# A minibinder against flavodoxin

Target, a gammaproteobacterial flavodoxin: MALRIGLFYGSTTCFTEIAAEKIQAQFADGEVELFNIKDVPLQQAEDFDVIIFGLSTWDFGEIQEDWESHWSDIAELELNNKVVALFGMGDQVGYTDWFQDALGMLHDELAANPGTQGCVRIGFWPNQGYDFAASKALTAGDEFFVGLALDEDSQYELSEARIQQWCAQLKEELASV

Starting minibinder, 72 residues: RYELSELKTREERKKIRRELRKNFEEFKEEQRKKYEELGVDLDDSEFKEEMAKKFMEFIKEFLKERGMDFSY

Co-folded model of the target and the binder:
């Protein structure tokens, strides 16, 4: 059976949505289904074998508003034994002390809840080529982000390659699951 | 970089962002109609890239006019 891949994102303007579309484009036609969480309940993620979550960090480490509205629903998700990858939008130059904080907070929320703490996490991304002061989205020792870290303002020219490489990494990780 | 935004409460920033969301949707639709009438291929990758830059400029200017710094 082919794996069903669902990508769930929150996007107030267009940048997280554009990134989601570029990620979808790295897979075969129809392989990744896109959902804007303003339009669907977060529980729809339970229908998929592989889930990709995407969100932006706002201002001083704040969560994008659609994700904020759904935040209490995360505790009720049943994603154990499913594969989960994350990506985030952040501004490492403009908000250098809070780079990707929402990404880190989502990671922590999934790790804390009984229905999601047993998901298989993939898509950890090397902390290389960035310049920021602090982030909640780093693994112990600061070697990796807990998901793909994108910055369309200060490093927009790197995003295409990062997405391509990250998606190739996801495909390799999925083959090993 | 966040000199303007730190002068506002979180609730004030959220209100401005909701205004941005509505105005940005109107701006996108206006741009779509304009370029369709000019015969531009809206699915062309170079056009999409140029439009993303135009969207970024709109968002930055909208926020600046209302005393906020850019954020995603």
């Amino acid at each position: 059976m082919a794996l069903r891949i669902g990508l769930f994102y929150g996007s107030t303007t267009c940048f997280t949505e554009i990134a989601a579309e570029k990620i979808q484009a790295q897979f075969a036609d129809g392989e990744v289904e896109l959902f804007n969480i303003k339009d669907v309940p977060l529980q729809q993620a339970e229908d998929f074998d592989v889930i990709i979550f995407g969100l932006s960090t706002w201002d001083f480490g704040e969560i994008q508003e659609d994700w904020e509205s759904h935040w209490s629903d995360i505790a009720e998700l049943e994603l154990n034994n499913k594969v989960v990858a994350l990506f985030g939008m952040g501004d490492q130059v403009g908000y250098t002390d809070w780079f990707q904080d929402a990404l880190g907070m989502l990671h922590d929320e999934l790790a804390a809840n009984p229905g999601t703490q047993g998901c298989v996490r993939i898509g950890f991304w090397p902390n290389q080529g960035y310049d920021f002061a602090a982030s909640k989205a780093l693994t112990a020792g600061d070697e990796f982000f807990v998901g793909l870290a994108l910055d369309e303002d200060s490093q927009y020219e790197l995003s295409e390659a990062r997405i391509q490489q990250w998606c190739a990494q996801l495909k390799e990780e999925l083959a090993s699951v | 970089r966040y000199e303007l935004s730190e002068l506002k409460t979180r609730e004030e920033r959220k209100k401005i962002r909701r205004e941005l969301r509505k105005n940005f949707e109107e701006f996108k639709e206006e741009q779509r109609k304009k370029y369709e009438e000019l015969g531009v291929d809206l699915d062309d990758s170079e056009f999409k890239e140029e439009m993303a830059k135009k969207f970024m400029e709109f968002i930055k200017e909208f926020l600046k006019e209302r005393g906020m710094d850019f954020s995603y």

The site on the target combined loops bearing Thr13, Trp58, Phe60 and Tyr95 with the helical Phe15 and many acidic side chains, including Asp59, Glu62, Glu65, Asp66, Glu68 and Asp153. The binder met this surface with two helices and both terminal loops. Its first helix supplied several basic residues, its second lay against the target's Cys14 and Phe15, and its last residue, Tyr72, reached the target's Met89, Gly90 and Asp91.

All structures and binding outcomes described here were computed, and none was measured.

## 1. Tyr2Leu and Arg21Tyr

Together, Tyr2Leu and Arg21Tyr were predicted to be very harmful, and the starting design was kept. In the binder's N-terminal loop, Tyr2 had rested against the target's Phe60, Tyr95 and Trp98. Arg21, in the first helix, had formed salt bridges with the target's Glu65 and Asp66. The variant could not be docked reliably. Losing either the aromatic ring or the positive charge might have been responsible.

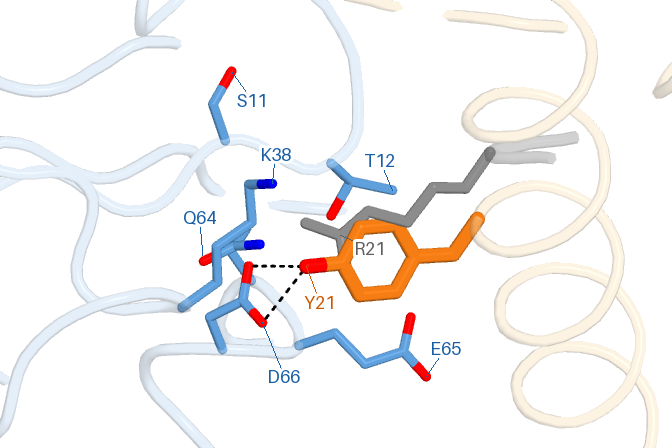
Arg21Tyr near the target's Thr12, Glu65 and Asp66, with the old side chain in gray, the new one in orange and target residues in blue. In every panel, a dashed line is a polar contact in that particular model; some don't hold up in repeat predictions, and the text doesn't count them.

## 2. Arg17Gln

Arg17Gln was predicted to boost binding and gave a new best design so far. This first-helix position stayed against the target's Trp58 but exchanged a salt bridge with the target's Asp59 for a hydrogen bond. Other contacts shifted too: the binder's Ser71 moved from the target's Tyr95 to Trp58. A shorter, neutral side chain may have fitted better beside the tryptophan while still satisfying the acid.

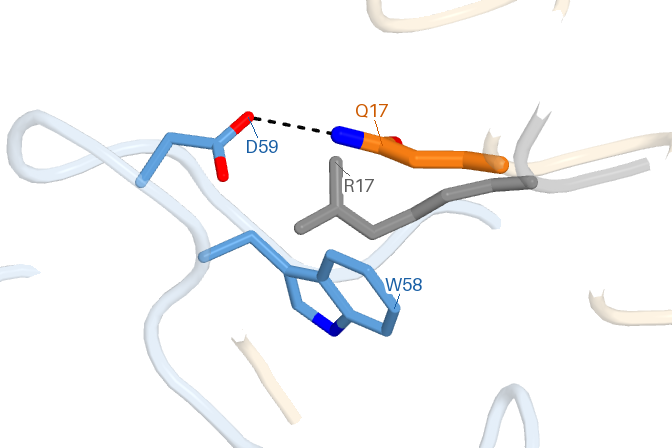
Arg17Gln beside the target's Trp58 and Asp59.

## 3. Arg13Ile and Arg21Gly

Predicted affinity was far lower with Arg13Ile and Arg21Gly, and neither was kept. Both mutations removed positive charge from the first helix, where Arg13 had paired with the target's Asp59 and Glu62, and Arg21 with its Glu65 and Asp66. No dependable model of the complex emerged. The lost salt bridges were a plausible cause, although glycine also tends to destabilize helices.

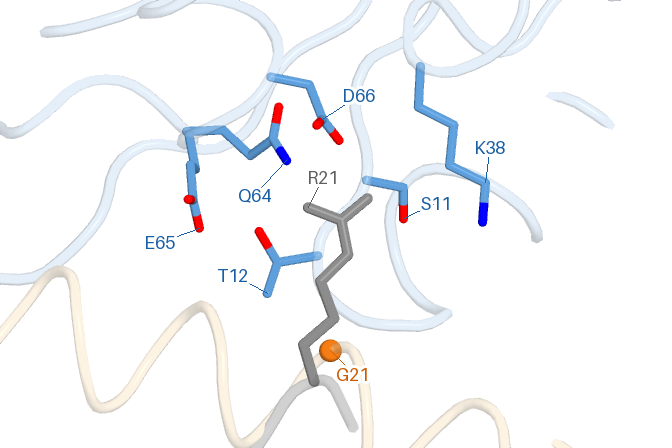
Arg21Gly near the target's Thr12, Glu65 and Asp66.

## 4. Glu49Met

The Glu49Met variant was expected to be a much weaker binder and was dropped. Glu49, in the second helix, had formed a salt bridge with the target's Lys22, despite lying near the like-charged Glu160 of the target. Methionine only grazed the target's Tyr156, and the binder's Tyr72 lost its hydrogen bond to the target's Asp151. An acid apparently suited this position better than a hydrophobic chain.

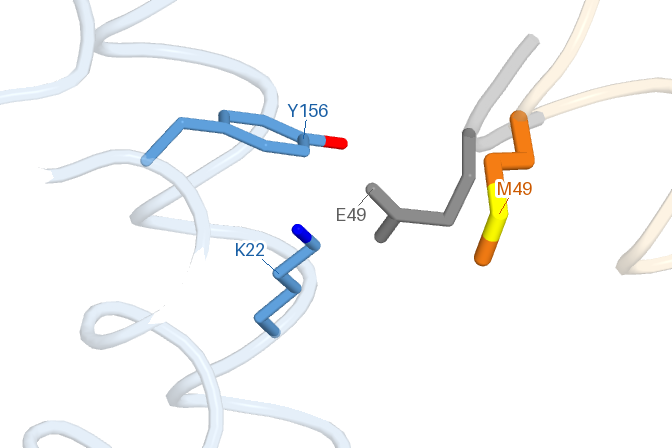
Glu49Met with the target's Lys22 and Tyr156.

## 5. Lys53Glu and Ser71Ile

The predicted effect of Lys53Glu with Ser71Ile was strongly negative, so both were discarded. Position 53, in the second helix, made no lasting contact with the target in either form. In the C-terminal loop, Ser71 had hydrogen-bonded to the backbone of the target's Asp59. Isoleucine lay against the target's Trp58 and Tyr95 but lacked that bond, and the neighboring Tyr72 lost hydrogen bonds to the target's Thr13, Gly90 and Asp151. A disturbed tail seemed the likelier cause, though the charge reversal could have contributed.

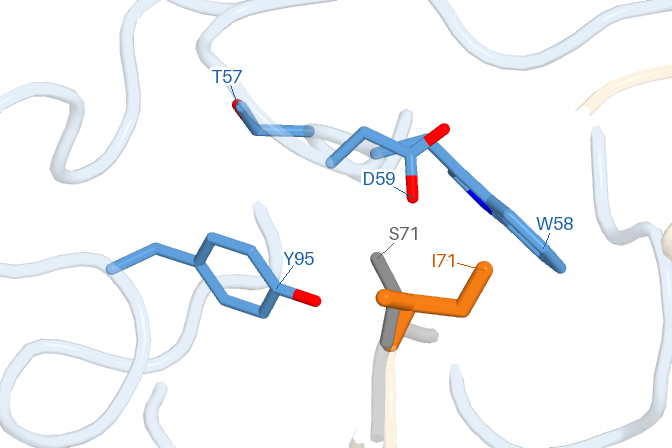
Ser71Ile among the target's Trp58, Asp59 and Tyr95.

## 6. Leu20Asn and Tyr72Asn

Leu20Asn and Tyr72Asn were predicted to diminish binding sharply and were not retained. Leu20, in the first helix, had covered the target's Thr13. The terminal Tyr72 had nestled among the target's Phe15, Met89, Gly90, Asp91 and Glu152, with hydrogen bonds to Asp151 and the surrounding backbone. The variant's position on the target was uncertain. Asparagine was probably too small to replace the tyrosine or too polar to replace the leucine.

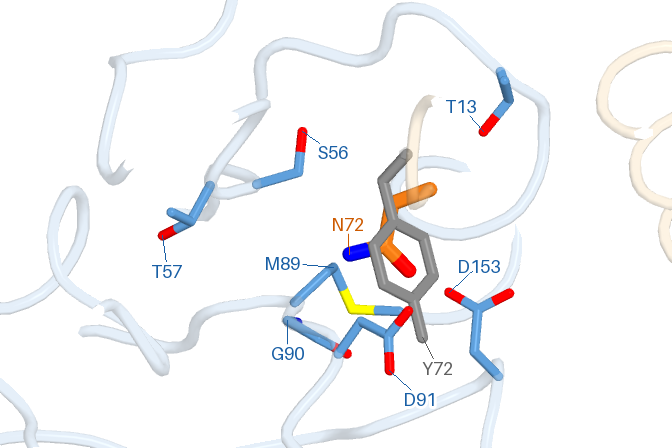
Tyr72Asn near the target's Thr13, Met89, Gly90, Asp91 and Asp153.

## 7. Arg10Tyr and Glu49Phe

Combining Arg10Tyr with Glu49Phe was predicted to be highly harmful, and the best design so far stood. Arg10, in the first helix, had paired with the target's Glu68, and Glu49 with the target's Lys22. Aromatic rings could reproduce neither salt bridge, and no convincing complex was found. This agreed with the methionine result at position 49, so it did not establish how much Arg10 mattered.

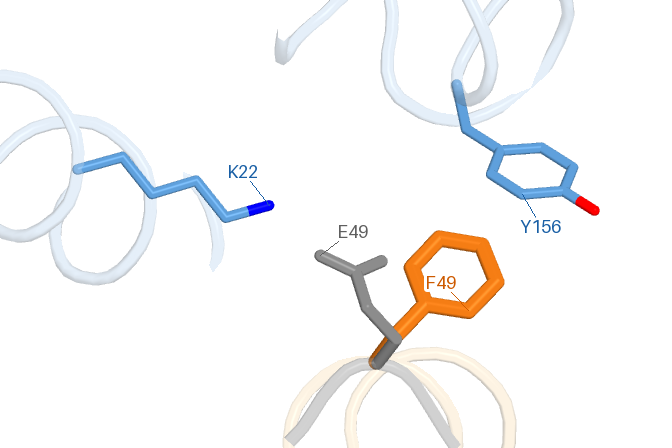
Glu49Phe near the target's Lys22 and Tyr156, with the variant overlaid on the earlier design's pose.

## 8. Arg13Lys

With Arg13Lys alone, predicted affinity was much lower, and arginine was retained. In the first helix, Arg13 had lain against the target's Phe60 while bridging its Asp59 and Glu62. Lysine preserved the charge, yet the variant could not be placed with confidence. The position probably needed arginine's reach and its flat guanidinium group, which can donate hydrogen bonds in several directions.

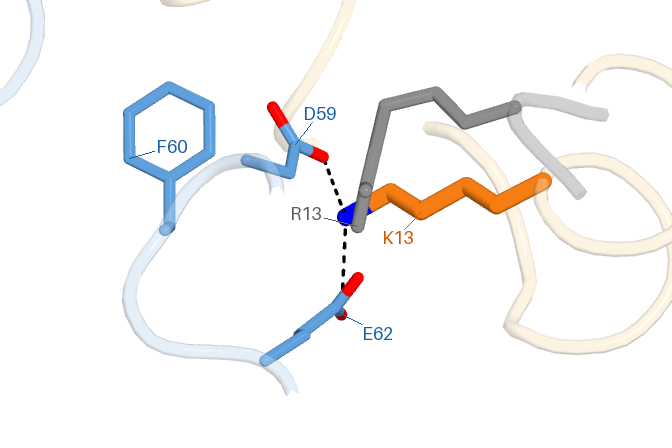
Arg13Lys with the target's Asp59, Phe60 and Glu62.

## 9. Glu6Ala and Ala52Ser

The predicted effect of Glu6Ala with Ala52Ser was positive, and both entered the best design so far. In the N-terminal loop, alanine touched the target's Phe60 more lightly than glutamate had. Position 52, in the second helix, only skimmed the target's Phe15 and Ile18 before and after. The binder's Tyr2 gained a backbone hydrogen bond with the target's Gly94. Removing an acid near an acidic surface may have helped, but neither mutation was tested alone.

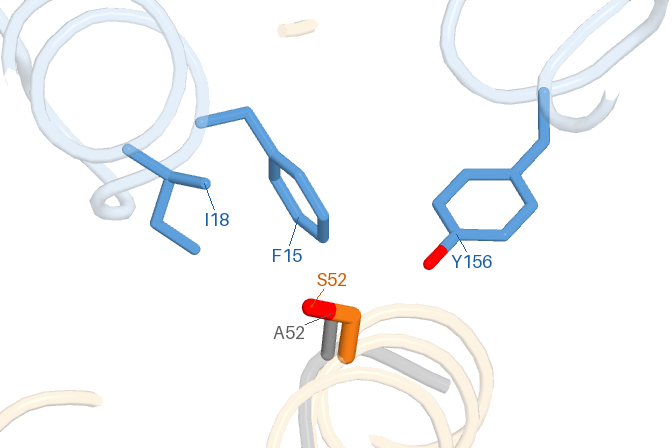
Ala52Ser near the target's Phe15, Ile18 and Tyr156.

## 10. Ser5Asn and Gln17Lys

A variant carrying Ser5Asn and Gln17Lys was expected to be a far weaker binder and was set aside. In the N-terminal loop, Asn5 kept serine's contacts with the target's Phe60 and Tyr95 and added a hydrogen bond to its Asp59. Lys17, in the first helix, formed salt bridges with the target's Asp59 and Glu62. However, the binder's Tyr2 and Ser71 lost hydrogen bonds to the target's Gly94 and Asp59, respectively. The new side chains may have competed with the tail for that aspartate.

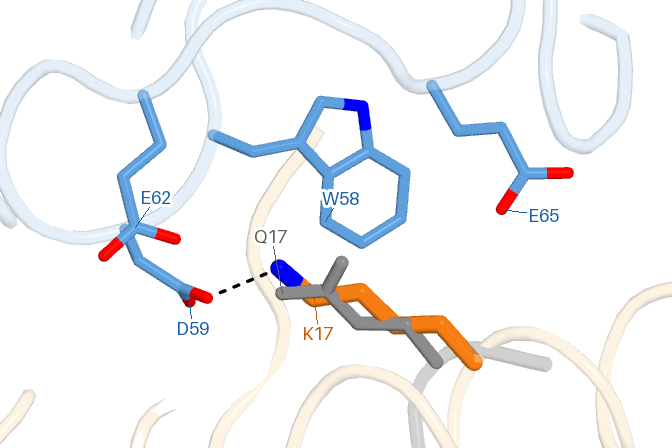
Gln17Lys with the target's Trp58, Asp59, Glu62 and Glu65.

## 11. Ser5Asn and Ile59Val

Paired with Ile59Val, Ser5Asn was predicted to diminish binding, and both were dropped. Asn5 again reached the target's Asp59, and the binder's Tyr2 again lost its bond to the target's Gly94. In the second helix, the shorter Val59 still touched the target's Thr13 but no longer its Phe15. Either mutation could have been at fault. The milder predicted loss than in variant 10 hinted that Lys17 had added to the harm there.

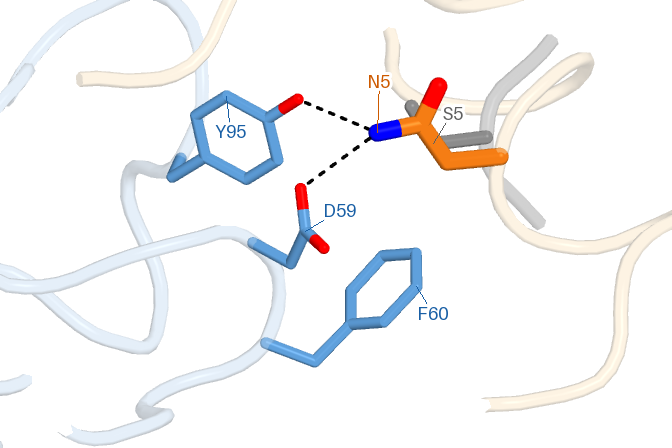
Ser5Asn beside the target's Asp59, Phe60 and Tyr95.

## 12. Met68Arg and Asp69Pro

Met68Arg and Asp69Pro, both in the C-terminal loop, were predicted to be harmful and went no further. Arginine turned methionine's glancing contact with the target's Asp59 into a salt bridge, while proline gave up a faint contact with the target's Tyr95. The binder's Tyr2 also came away from the target's Phe60, Gly94 and Tyr95. That loss may have outweighed the new ion pair.

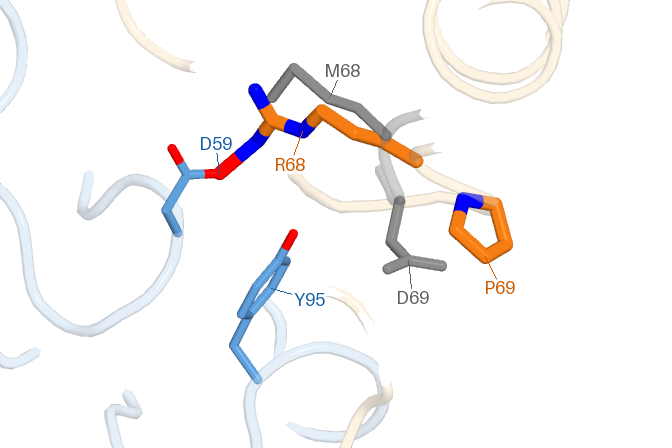
Met68Arg and Asp69Pro near the target's Asp59 and Tyr95.

## 13. Phe55Ile

Phe55Ile was predicted to diminish binding greatly, so phenylalanine stayed. Both side chains reached from the second helix to the target's Cys14 and Phe15, and the contacts alone did not explain the result. The broad ring may have filled this space, or supported the binder's own helices, better than a smaller, branched chain.

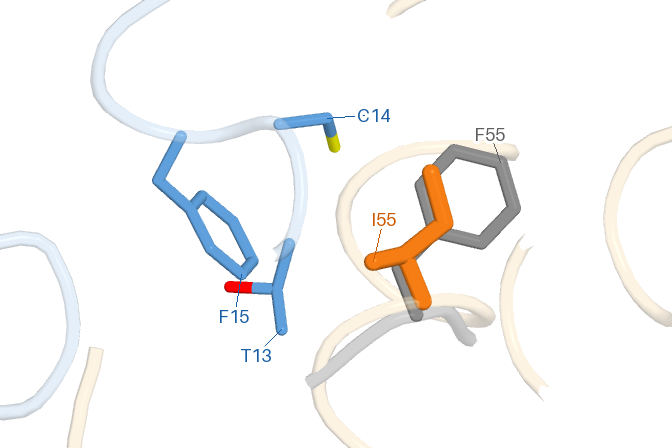
Phe55Ile against the target's Thr13, Cys14 and Phe15.

## 14. Phe24Tyr

Predicted affinity was far lower for Phe24Tyr, which was not kept. This first-helix ring met the target's Thr13 and Cys14 in both forms. Elsewhere, the binder's Phe70 gained contact with the target's Phe15, and its Met56 left the target's Glu152. These shifts offered no clear explanation, though the added hydroxyl may have been hard to accommodate without a hydrogen-bonding partner.

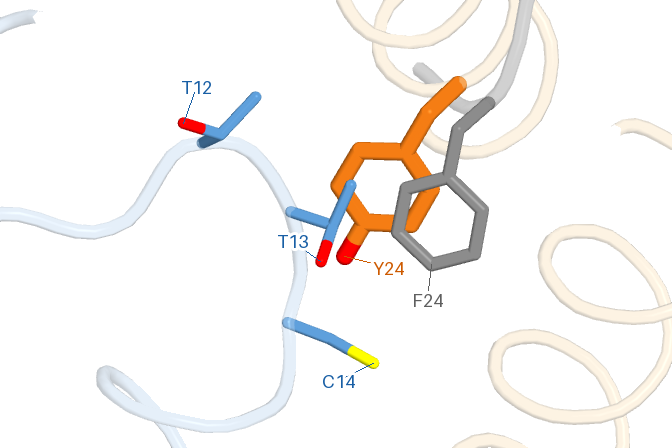
Phe24Tyr next to the target's Thr12, Thr13 and Cys14.

## 15. Arg1Ser and Lys28Arg

Arg1Ser and Lys28Arg were together predicted to be helpful, and the variant became the best design so far. The N-terminal residue remained peripheral, brushing the target's Gly94 and now also its Val93. In the first helix, Lys28 had scarcely reached the target's Cys14 and Glu17, whereas arginine settled against the cysteine and formed a salt bridge with the glutamate. Its longer reach offered a reasonable explanation, although its effect was not separated from that of Ser1.

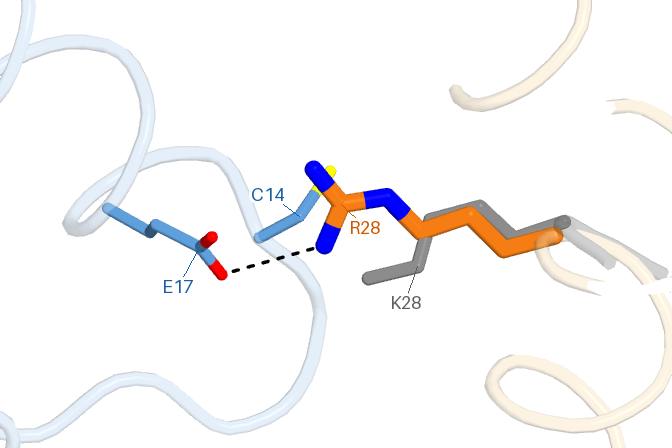
Lys28Arg beside the target's Cys14 and Glu17.

## 16. Ser45Pro and Glu49Asp

Ser45Pro with Glu49Asp was predicted to be harmless but brought no clear gain, and the pair was not adopted. Both lay in the second helix, where position 45 had no persistent target contact as serine or proline. Glu49 by now rested against the target's Tyr156, a contact that became marginal with the shorter aspartate.

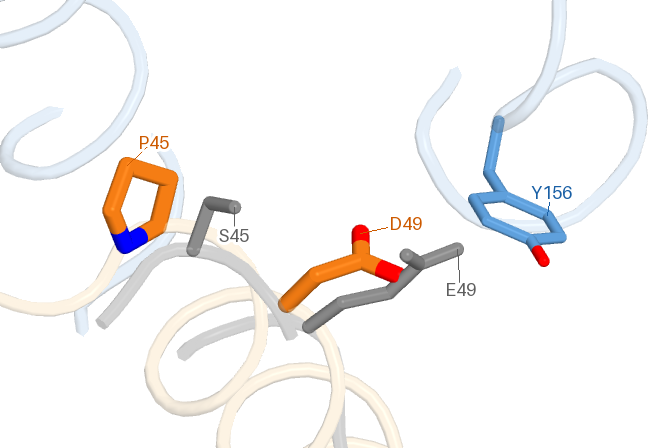
Ser45Pro and Glu49Asp, shown with the target's Tyr156.

## 17. Glu49Asp

On its own, Glu49Asp left predicted affinity about unchanged, and glutamate was kept. Aspartate did not hold on to the target's Tyr156, and the binder's Tyr2 lost its backbone bond with the target's Gly94, so neither contact appeared essential. Set against the methionine result, this suggested that charge or polarity mattered more than length at position 49.

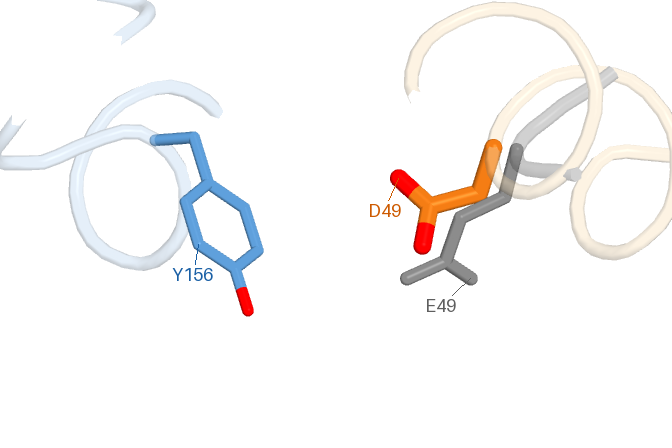
Glu49Asp near the target's Tyr156.

## What the predictions favor

The best design overall was variant 15, which carried Arg1Ser, Glu6Ala, Arg17Gln, Lys28Arg and Ala52Ser. Its interface was modelled with confidence, and it was expected to be a much stronger binder than the starting design.

Final sequence: SYELSALKTREERKKIQRELRKNFEEFREEQRKKYEELGVDLDDSEFKEEMSKKFMEFIKEFLKERGMDFSY

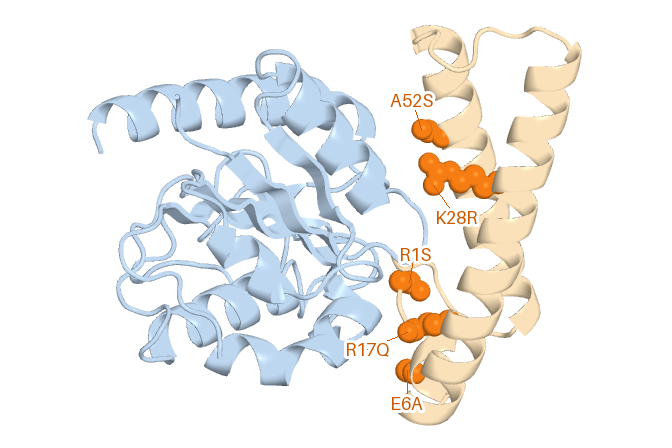
The final complex, with the target in pale blue, the binder in pale orange and side chains that differ from the start as orange spheres.

The predictions favored a binder that met the target's acids with well-placed arginines. The clearest case was Arg13, facing the target's Asp59 and Glu62. Arg10, Arg21 and Arg28, facing the target's Glu68, Glu65 with Asp66, and Glu17, fitted this pattern but were changed only alongside other residues. Binder position 17 favored neutral glutamine beside the target's Trp58, and position 49 favored an acid.

Around the target's Thr13, Cys14 and Phe15, the models preferred phenylalanine at binder positions 24 and 55, probably supported by Leu20 and Ile59. Paired mutations also argued for keeping the binder's Tyr2 against the target's aromatic loop residues, a small hydroxyl-bearing side chain at position 71, and Tyr72 in its pocket by the target's Met89 and Gly90.

The predictions warned against even conservative substitutions at binder positions 13, 24 and 55, and against a hydrophobic residue at 49. They also discouraged crowding the target's Asp59 with extra partners, since variants that added salt bridges or hydrogen bonds there lost contacts elsewhere and were predicted to bind more weakly.